Interviewer: What chemical problem does this site on the bacterial competence protein TfoX pose?

Designer: It sets greasy methionine and aromatic side chains among arginine and lysines, so a binder must cover nonpolar surface while accommodating charge. All the structures and binding effects here come from computer modelling, not measurement.

Interviewer: The target sequence is: MASSIDTMEYIFEQLQALPGAYSRKMFGEYAFYFMDKVIGLLCDDQLFVKPTEAGKAFLGDPEYAAPYPGAKDHFLIPEDMWDDSAFLCELFRVSEPEITKPARKKPKAAK

The starting design, a 68-residue minibinder, is: KKKKKRRLIRRFRRLLRARGVETEGIDEEELETFLEVPEIDEDTDEDEINKAVRILINMLRRYRRRKQ

This is the structural model for those sequences.
């Protein structure tokens, strides 16, 4: 299964308070970037966030799942939280410092 | 960094071809995104590279079926 563009657009709308956030396609799925880091993924119409200690503390007792077979476990964000823009944005904000930047320079496609 | 990314992309295309996967239709930016999720680069251990290749093959097969 894949993620629908409608689901991606809905999630991304909730992230608009994050300055410079963007999304990128990934073979039918999507990655959400903040500060040029992959923070979240939309896979099989489910929302995942990379695990961090700050994110775990923010979420309390998060569920974990692999976004696709073989991948490392991520926080699985239940659908009933997707309407809470402040929650999603804060989760991204507290997670970002612990996540490694993949490159010092942006790919040009980010513009 | 851009030169390393292009070499990494070429490496992945070769590994896919060696396993019988058609590579001409693979979007380079989407492959770059895939590699950034687990933060793979040219210095990544060979076992992790092979694991990522297997994961990518499975993802591509699901993606291509949905297009049909």
């Amino acid at each position: 299964m894949a993620s629908s563009i409608d689901t991606m657009e809905y999630i991304f709308e909730q992230l608009q308070a994050l300055p410079g956030a963007y999304s990128r396609k990934m073979f039918g799925e999507y990655a959400f970037y903040f500060m040029d880091k992959v923070i979240g993924l939309l896979c099989d119409d489910q929302l995942f966030v990379k695990p961090t200690e700050a994110g775990k503390a923010f979420l309390g007792d998060p569920e974990y799942a692999a976004p696709y077979p073989g991948a490392k476990d991520h926080f699985l964000i239940p659908e009933d939280m997707w309407d809470d823009s402040a929650f999603l944005c804060e989760l991204f904000r507290v997670s970002e410092p612990e996540i490694t930047k993949p490159a010092r320079k942006k790919p040009k496609a980010a513009k | 960094k851009k030169k390393k990314k292009r070499r990494l992309i070429r490496r992945f295309r070769r590994l896919l071809r060696a396993r019988g996967v058609e590579t001409e239709g693979i979007d380079e930016e989407e492959l770059e995104t895939f590699l950034e999720v687990p933060e793979i680069d040219e210095d990544t251990d060979e076992d992790e590279i092979n694991k990522a290749v297997r994961i990518l093959i499975n993802m591509l097969r699901r993606y291509r079926r949905r297009k049909q």

How do they meet?

Designer: The binder's second helix lies against the target's strand residues R24 to M26, and its third against the target's loop residues F27 and Y68. Each trial is compared with the incumbent, the best design so far.

Interviewer: The first trial is L60I, where a third-helix leucine rests on target F27. Is predicted affinity enhanced?

Designer: No, it is comparable. Isoleucine also meets F27, and the ring seems to accept either shape.

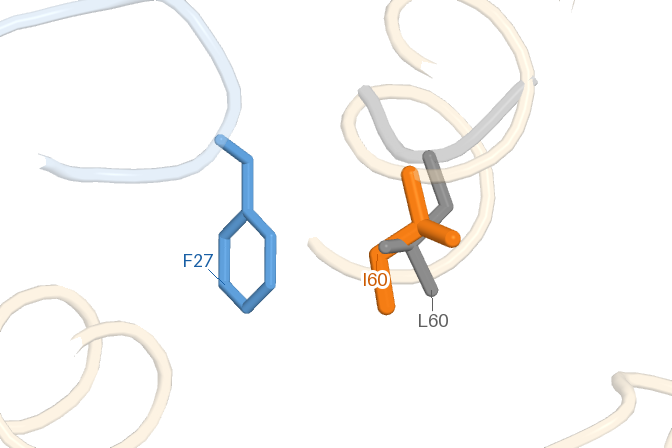
L60I beside target F27, with the old side chain gray, the new one orange and target residues blue. Only one of the repeated predictions is pictured each time, with dashes for its possible hydrogen bonds; the text goes by what most predictions agree on, which may be fewer bonds.

Interviewer: K1S changes the binder's N-terminal lysine, which grazes target R104. Would the variant be preferred?

Designer: Yes, it is predicted to bind better and becomes the incumbent. Serine grazes R104 too, so contacts don't explain the gain, though removing a positive charge near arginine may help.

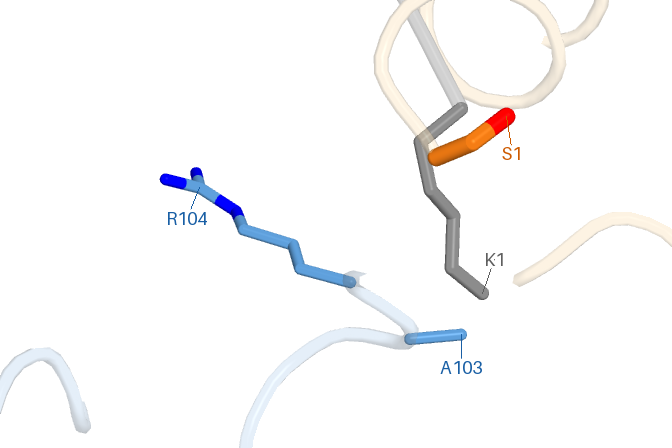
K1S with target A103 and R104.

Interviewer: L56Y, N58L and R62K come together in the third helix. The old residues respectively pack against target F27, brush P69 and rest on M1. What's the predicted verdict?

Designer: Unfavorable: much weaker binding. Tyrosine still meets F27, but the other two make no lasting contact, and binder I26 loses F27. The bulkier ring may crowd that patch, though no change is isolated.

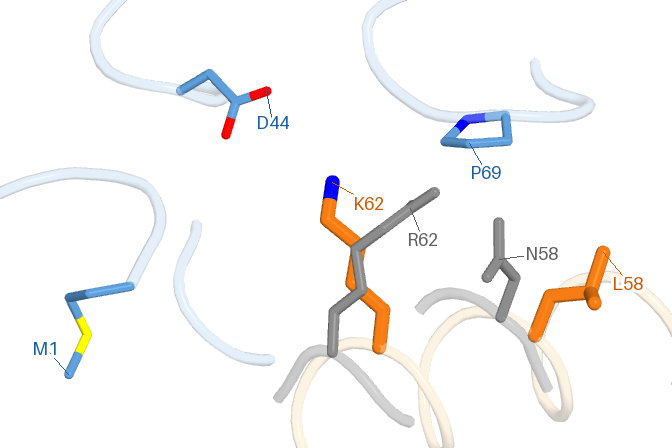
R62K and N58L with target M1, D44 and P69.

Interviewer: In the same helix, consider K51F, I55D and Y63W. The lysine skims target G70, isoleucine lies on Y68 and G70, and tyrosine covers F27 and G28. Do we lose predicted affinity?

Designer: Yes, it falls sharply, and the model cannot place the binder reliably. Putting charged aspartate against an aromatic ring is a plausible cause, but any of the three could contribute.

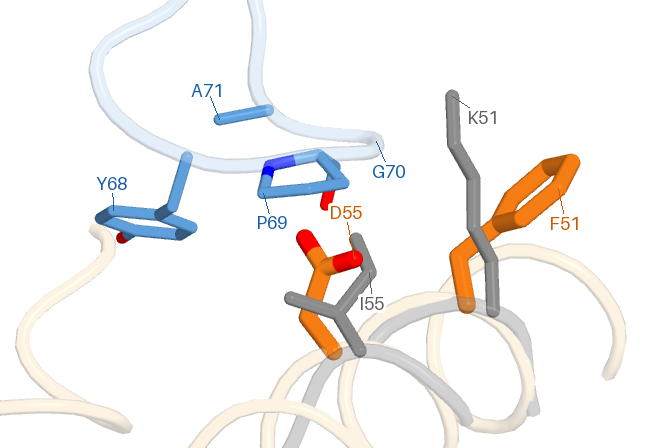
K51F and I55D laid onto the earlier pose, with target Y68, P69, G70 and A71.

Interviewer: Take E39N, R62Y and R66I. The loop glutamate pairs with target K50 and hydrogen-bonds to T100. Both arginines touch target M1, with R66 also bonding to its backbone and touching A2. Is this beneficial?

Designer: No, it is computed to be inconsequential. Asparagine gives up the salt bridge and isoleucine only brushes the target, while tyrosine gains a hydrogen bond to the M1 backbone. These effects may cancel, or each be small.

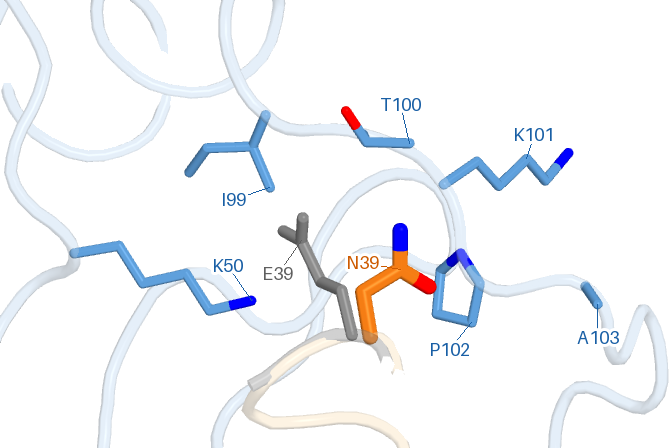
E39N with target K50 and I99 through A103.

Interviewer: K4R changes a first-helix lysine with no lasting target contact. Does modelled affinity improve?

Designer: No, it is comparable. Arginine keeps the charge and finds no partner either.

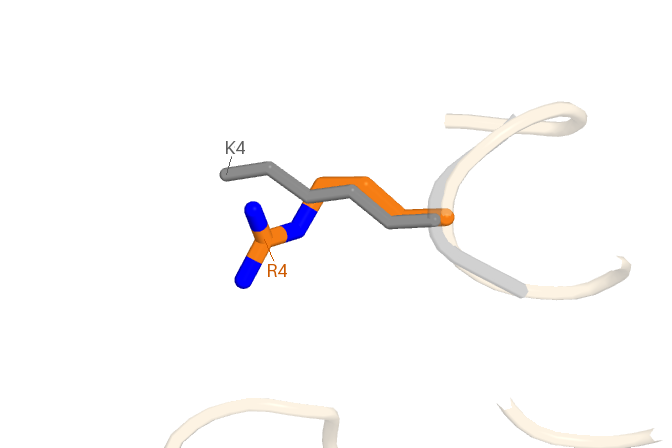
K4R with the old binder laid onto the new pose and no target residue close enough to draw.

Interviewer: T33E changes a second-helix threonine that hydrogen-bonds to target R24 and sits against target M26 and Y33. Would it be preferred?

Designer: No, the incumbent is predicted to bind far better. Glutamate touches all three and hydrogen-bonds to the tyrosine, but forms no salt bridge with R24. A longer, charged side chain probably pays heavily for shedding water beside methionine.

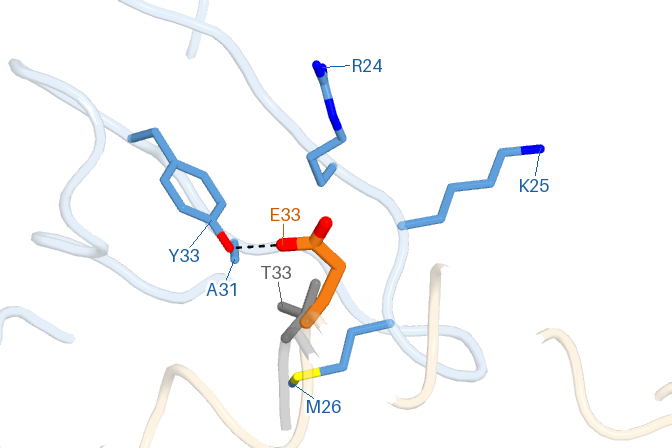
T33E with target R24, K25, M26, A31 and Y33.

Interviewer: What's the verdict on D27E, L31E and E39I? The loop aspartate and second-helix leucine lightly touch target F27, while E39 holds target K50 and T100.

Designer: Unfavorable: far weaker predicted binding, with no trustworthy arrangement of the complex. E39N showed that the salt bridge can go, so I suspect the new charge at binder position 31 near F27, without being able to single it out.

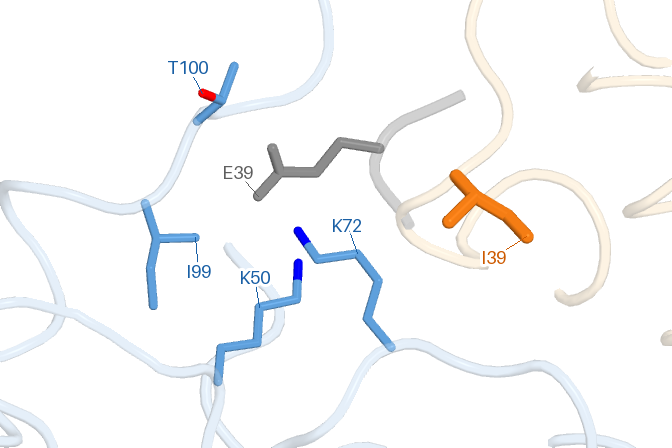
E39I laid onto the earlier pose, with target K50, K72, I99 and T100.

Interviewer: K4R returns with P38E, in the second helix, and D41R, in the following loop. None of the old residues holds the target steadily. Do we lose affinity?

Designer: No, we gain it in the prediction, and this becomes the incumbent. Binder E38 packs against target Y68 and hydrogen-bonds to it. Binder R4 meets target K105 despite their like charges, and R41 grazes target R104. K4R alone made no difference, so the new tyrosine contact is an appealing explanation, though not an isolated one.

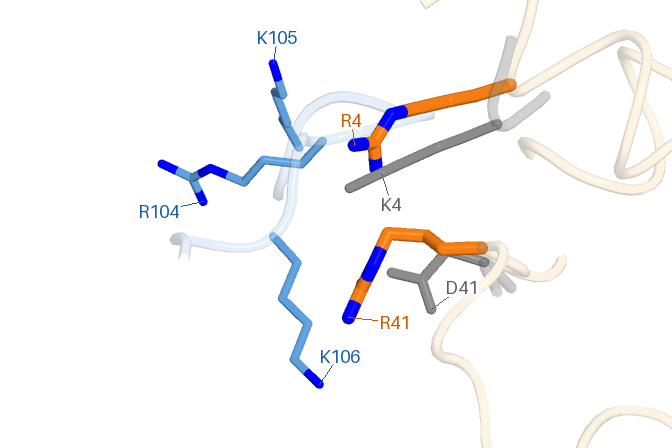
K4R and D41R with target R104, K105 and K106.

Interviewer: E38Y replaces that glutamate bonded to target Y68. Can it be regarded as beneficial?

Designer: No, it is predicted to be detrimental. The new ring only skims target Y68 and A71, and binder V37 loses its backbone hydrogen bond to target K50. Glutamate likely accepts a bond from Y68 in a geometry that tyrosine cannot match.

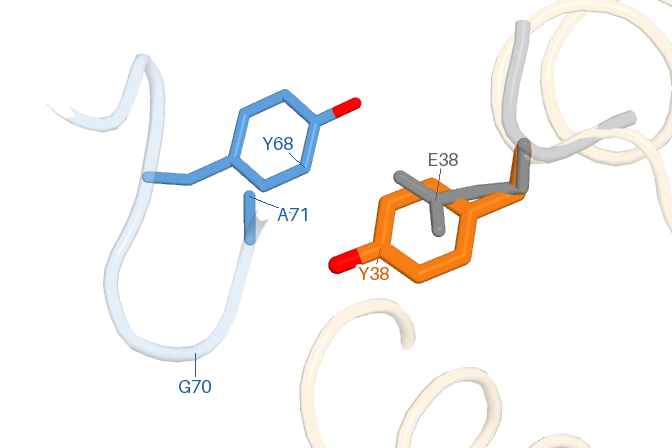
E38Y with target Y68, G70 and A71.

Interviewer: E39Q neutralizes the binder's salt-bridge partner for target K50. Is predicted affinity enhanced?

Designer: No, it is comparable. Glutamine merely brushes target T100. The charge pair seems worth little, perhaps because water competes for it.

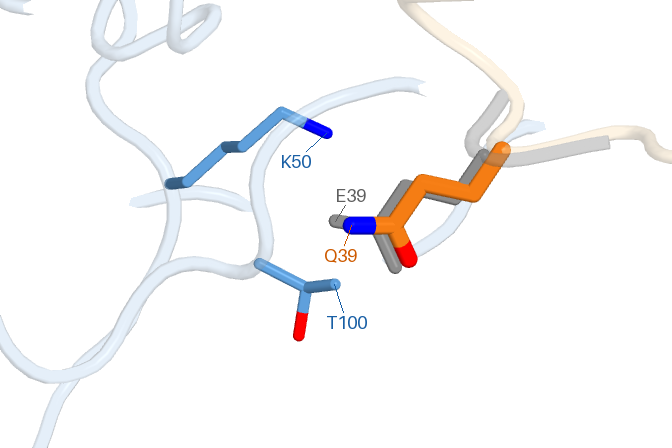
E39Q with target K50 and T100.

Interviewer: V37A shrinks a second-helix valine that touches target M26, V38 and L41 and bonds through its backbone to K50. Would it be preferred?

Designer: No, neither is predicted to bind better. Alanine loses M26 and L41 but keeps V38 and the backbone bond, which may matter more than bulk here.

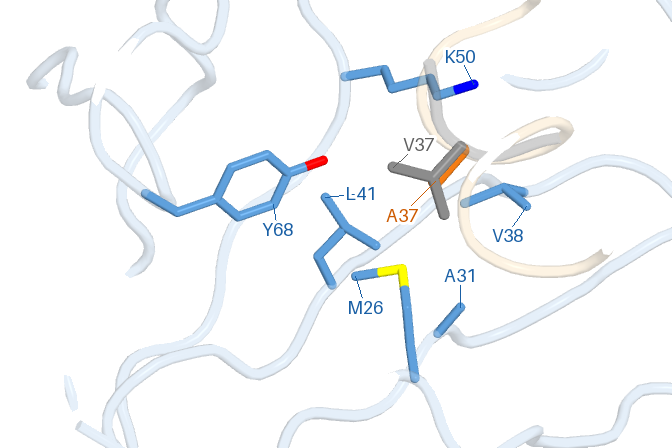
V37A with target M26, A31, V38, L41, K50 and Y68.

Interviewer: E30F, L31F and V37G all lie in the second helix. The glutamate lies along target K25 to F27 and hydrogen-bonds to the F27 backbone, leucine grazes that ring, and valine sits as just described. What's the verdict?

Designer: Unfavorable: much weaker modelled binding. Both phenylalanines touch F27, but binder position 30 loses its hydrogen bond. Glycine keeps only the backbone link to target K50 and may loosen the helix. The causes cannot be separated.

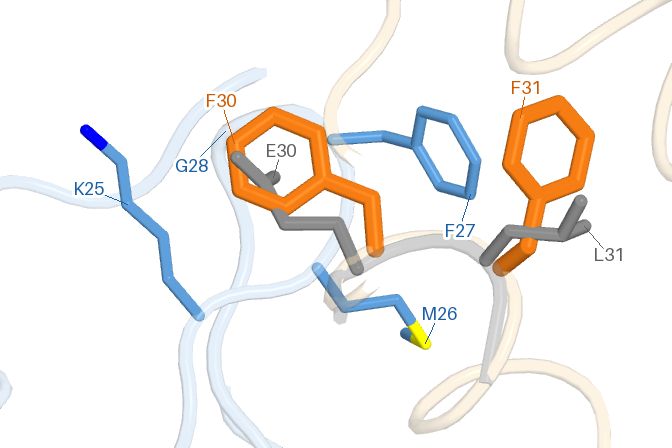
E30F and L31F with target K25, M26, F27 and G28.

Interviewer: With E30H alone, at that glutamate bonded to the target's F27 backbone, do we lose affinity?

Designer: No, predicted affinity is kept. Histidine preserves both the packing and the bond, suggesting that hydrogen bonding counts for more here than negative charge.

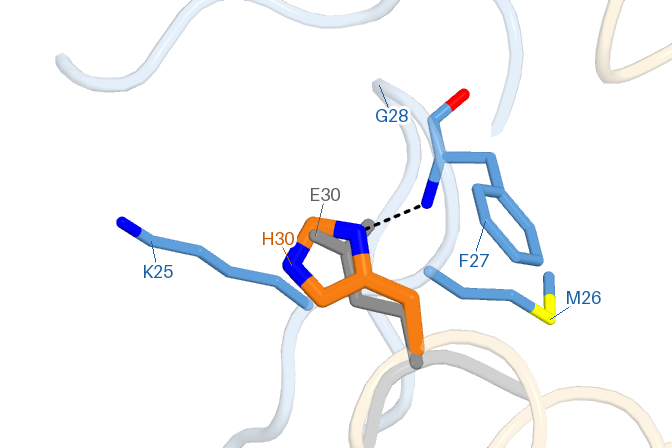
E30H with target K25, M26, F27 and G28.

Interviewer: K3A removes a first-helix lysine with no settled target contact. Is it beneficial?

Designer: No, it is computed to be inconsequential. Alanine likewise stays clear of the target.

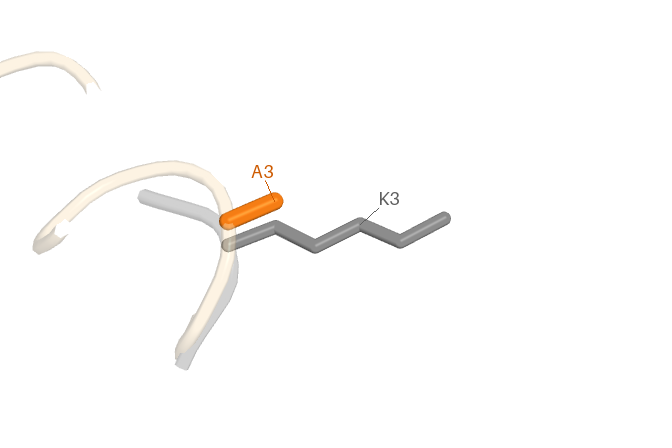
K3A with no target residue close enough to draw.

Interviewer: Consider E30N, F34L and R62Q. The glutamate bonds to the target's F27 backbone, the second-helix phenylalanine rests on target M26, and arginine skims target M1 and P69. Is predicted affinity enhanced?

Designer: No, it is comparable. Asparagine bonds to the M26 and F27 backbone, leucine touches both side chains, and glutamine brushes M1, while binder M59 loses F27. The polar and greasy roles appear preserved.

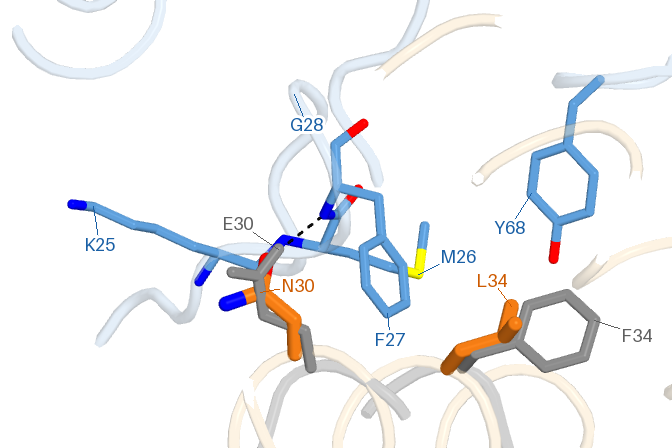
E30N and F34L with target K25, M26, F27, G28 and Y68.

Interviewer: Which design comes out best?

Designer: The one carrying K1S, K4R, P38E and D41R, predicted to bind better than the start: SKKRKRRLIRRFRRLLRARGVETEGIDEEELETFLEVEEIREDTDEDEINKAVRILINMLRRYRRRKQ

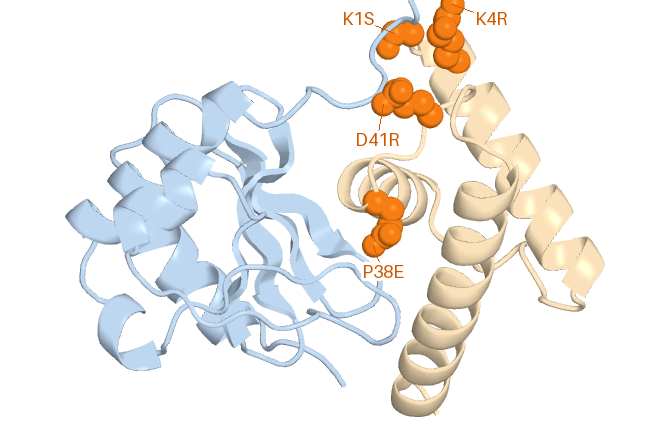
The final complex, with the target pale blue, the binder pale orange and changed side chains as orange spheres.

Interviewer: What does this target want from a binder?

Designer: The predictions favor nonpolar cover for target M26, F27 and Y68, supplied by binder I26, F34, I55, L56, M59, L60 and Y63, though several were never varied alone. On the binder, they favor a hydrogen-bonding side chain at 30, compact threonine at 33, valine or alanine at 37, glutamate at 38 and serine over lysine at 1. The salt bridge from 39 looks optional. They disfavor glutamate at 33 and tyrosine at 38 and, less certainly because those changes came in groups, new charges or larger rings against the hydrophobic patch.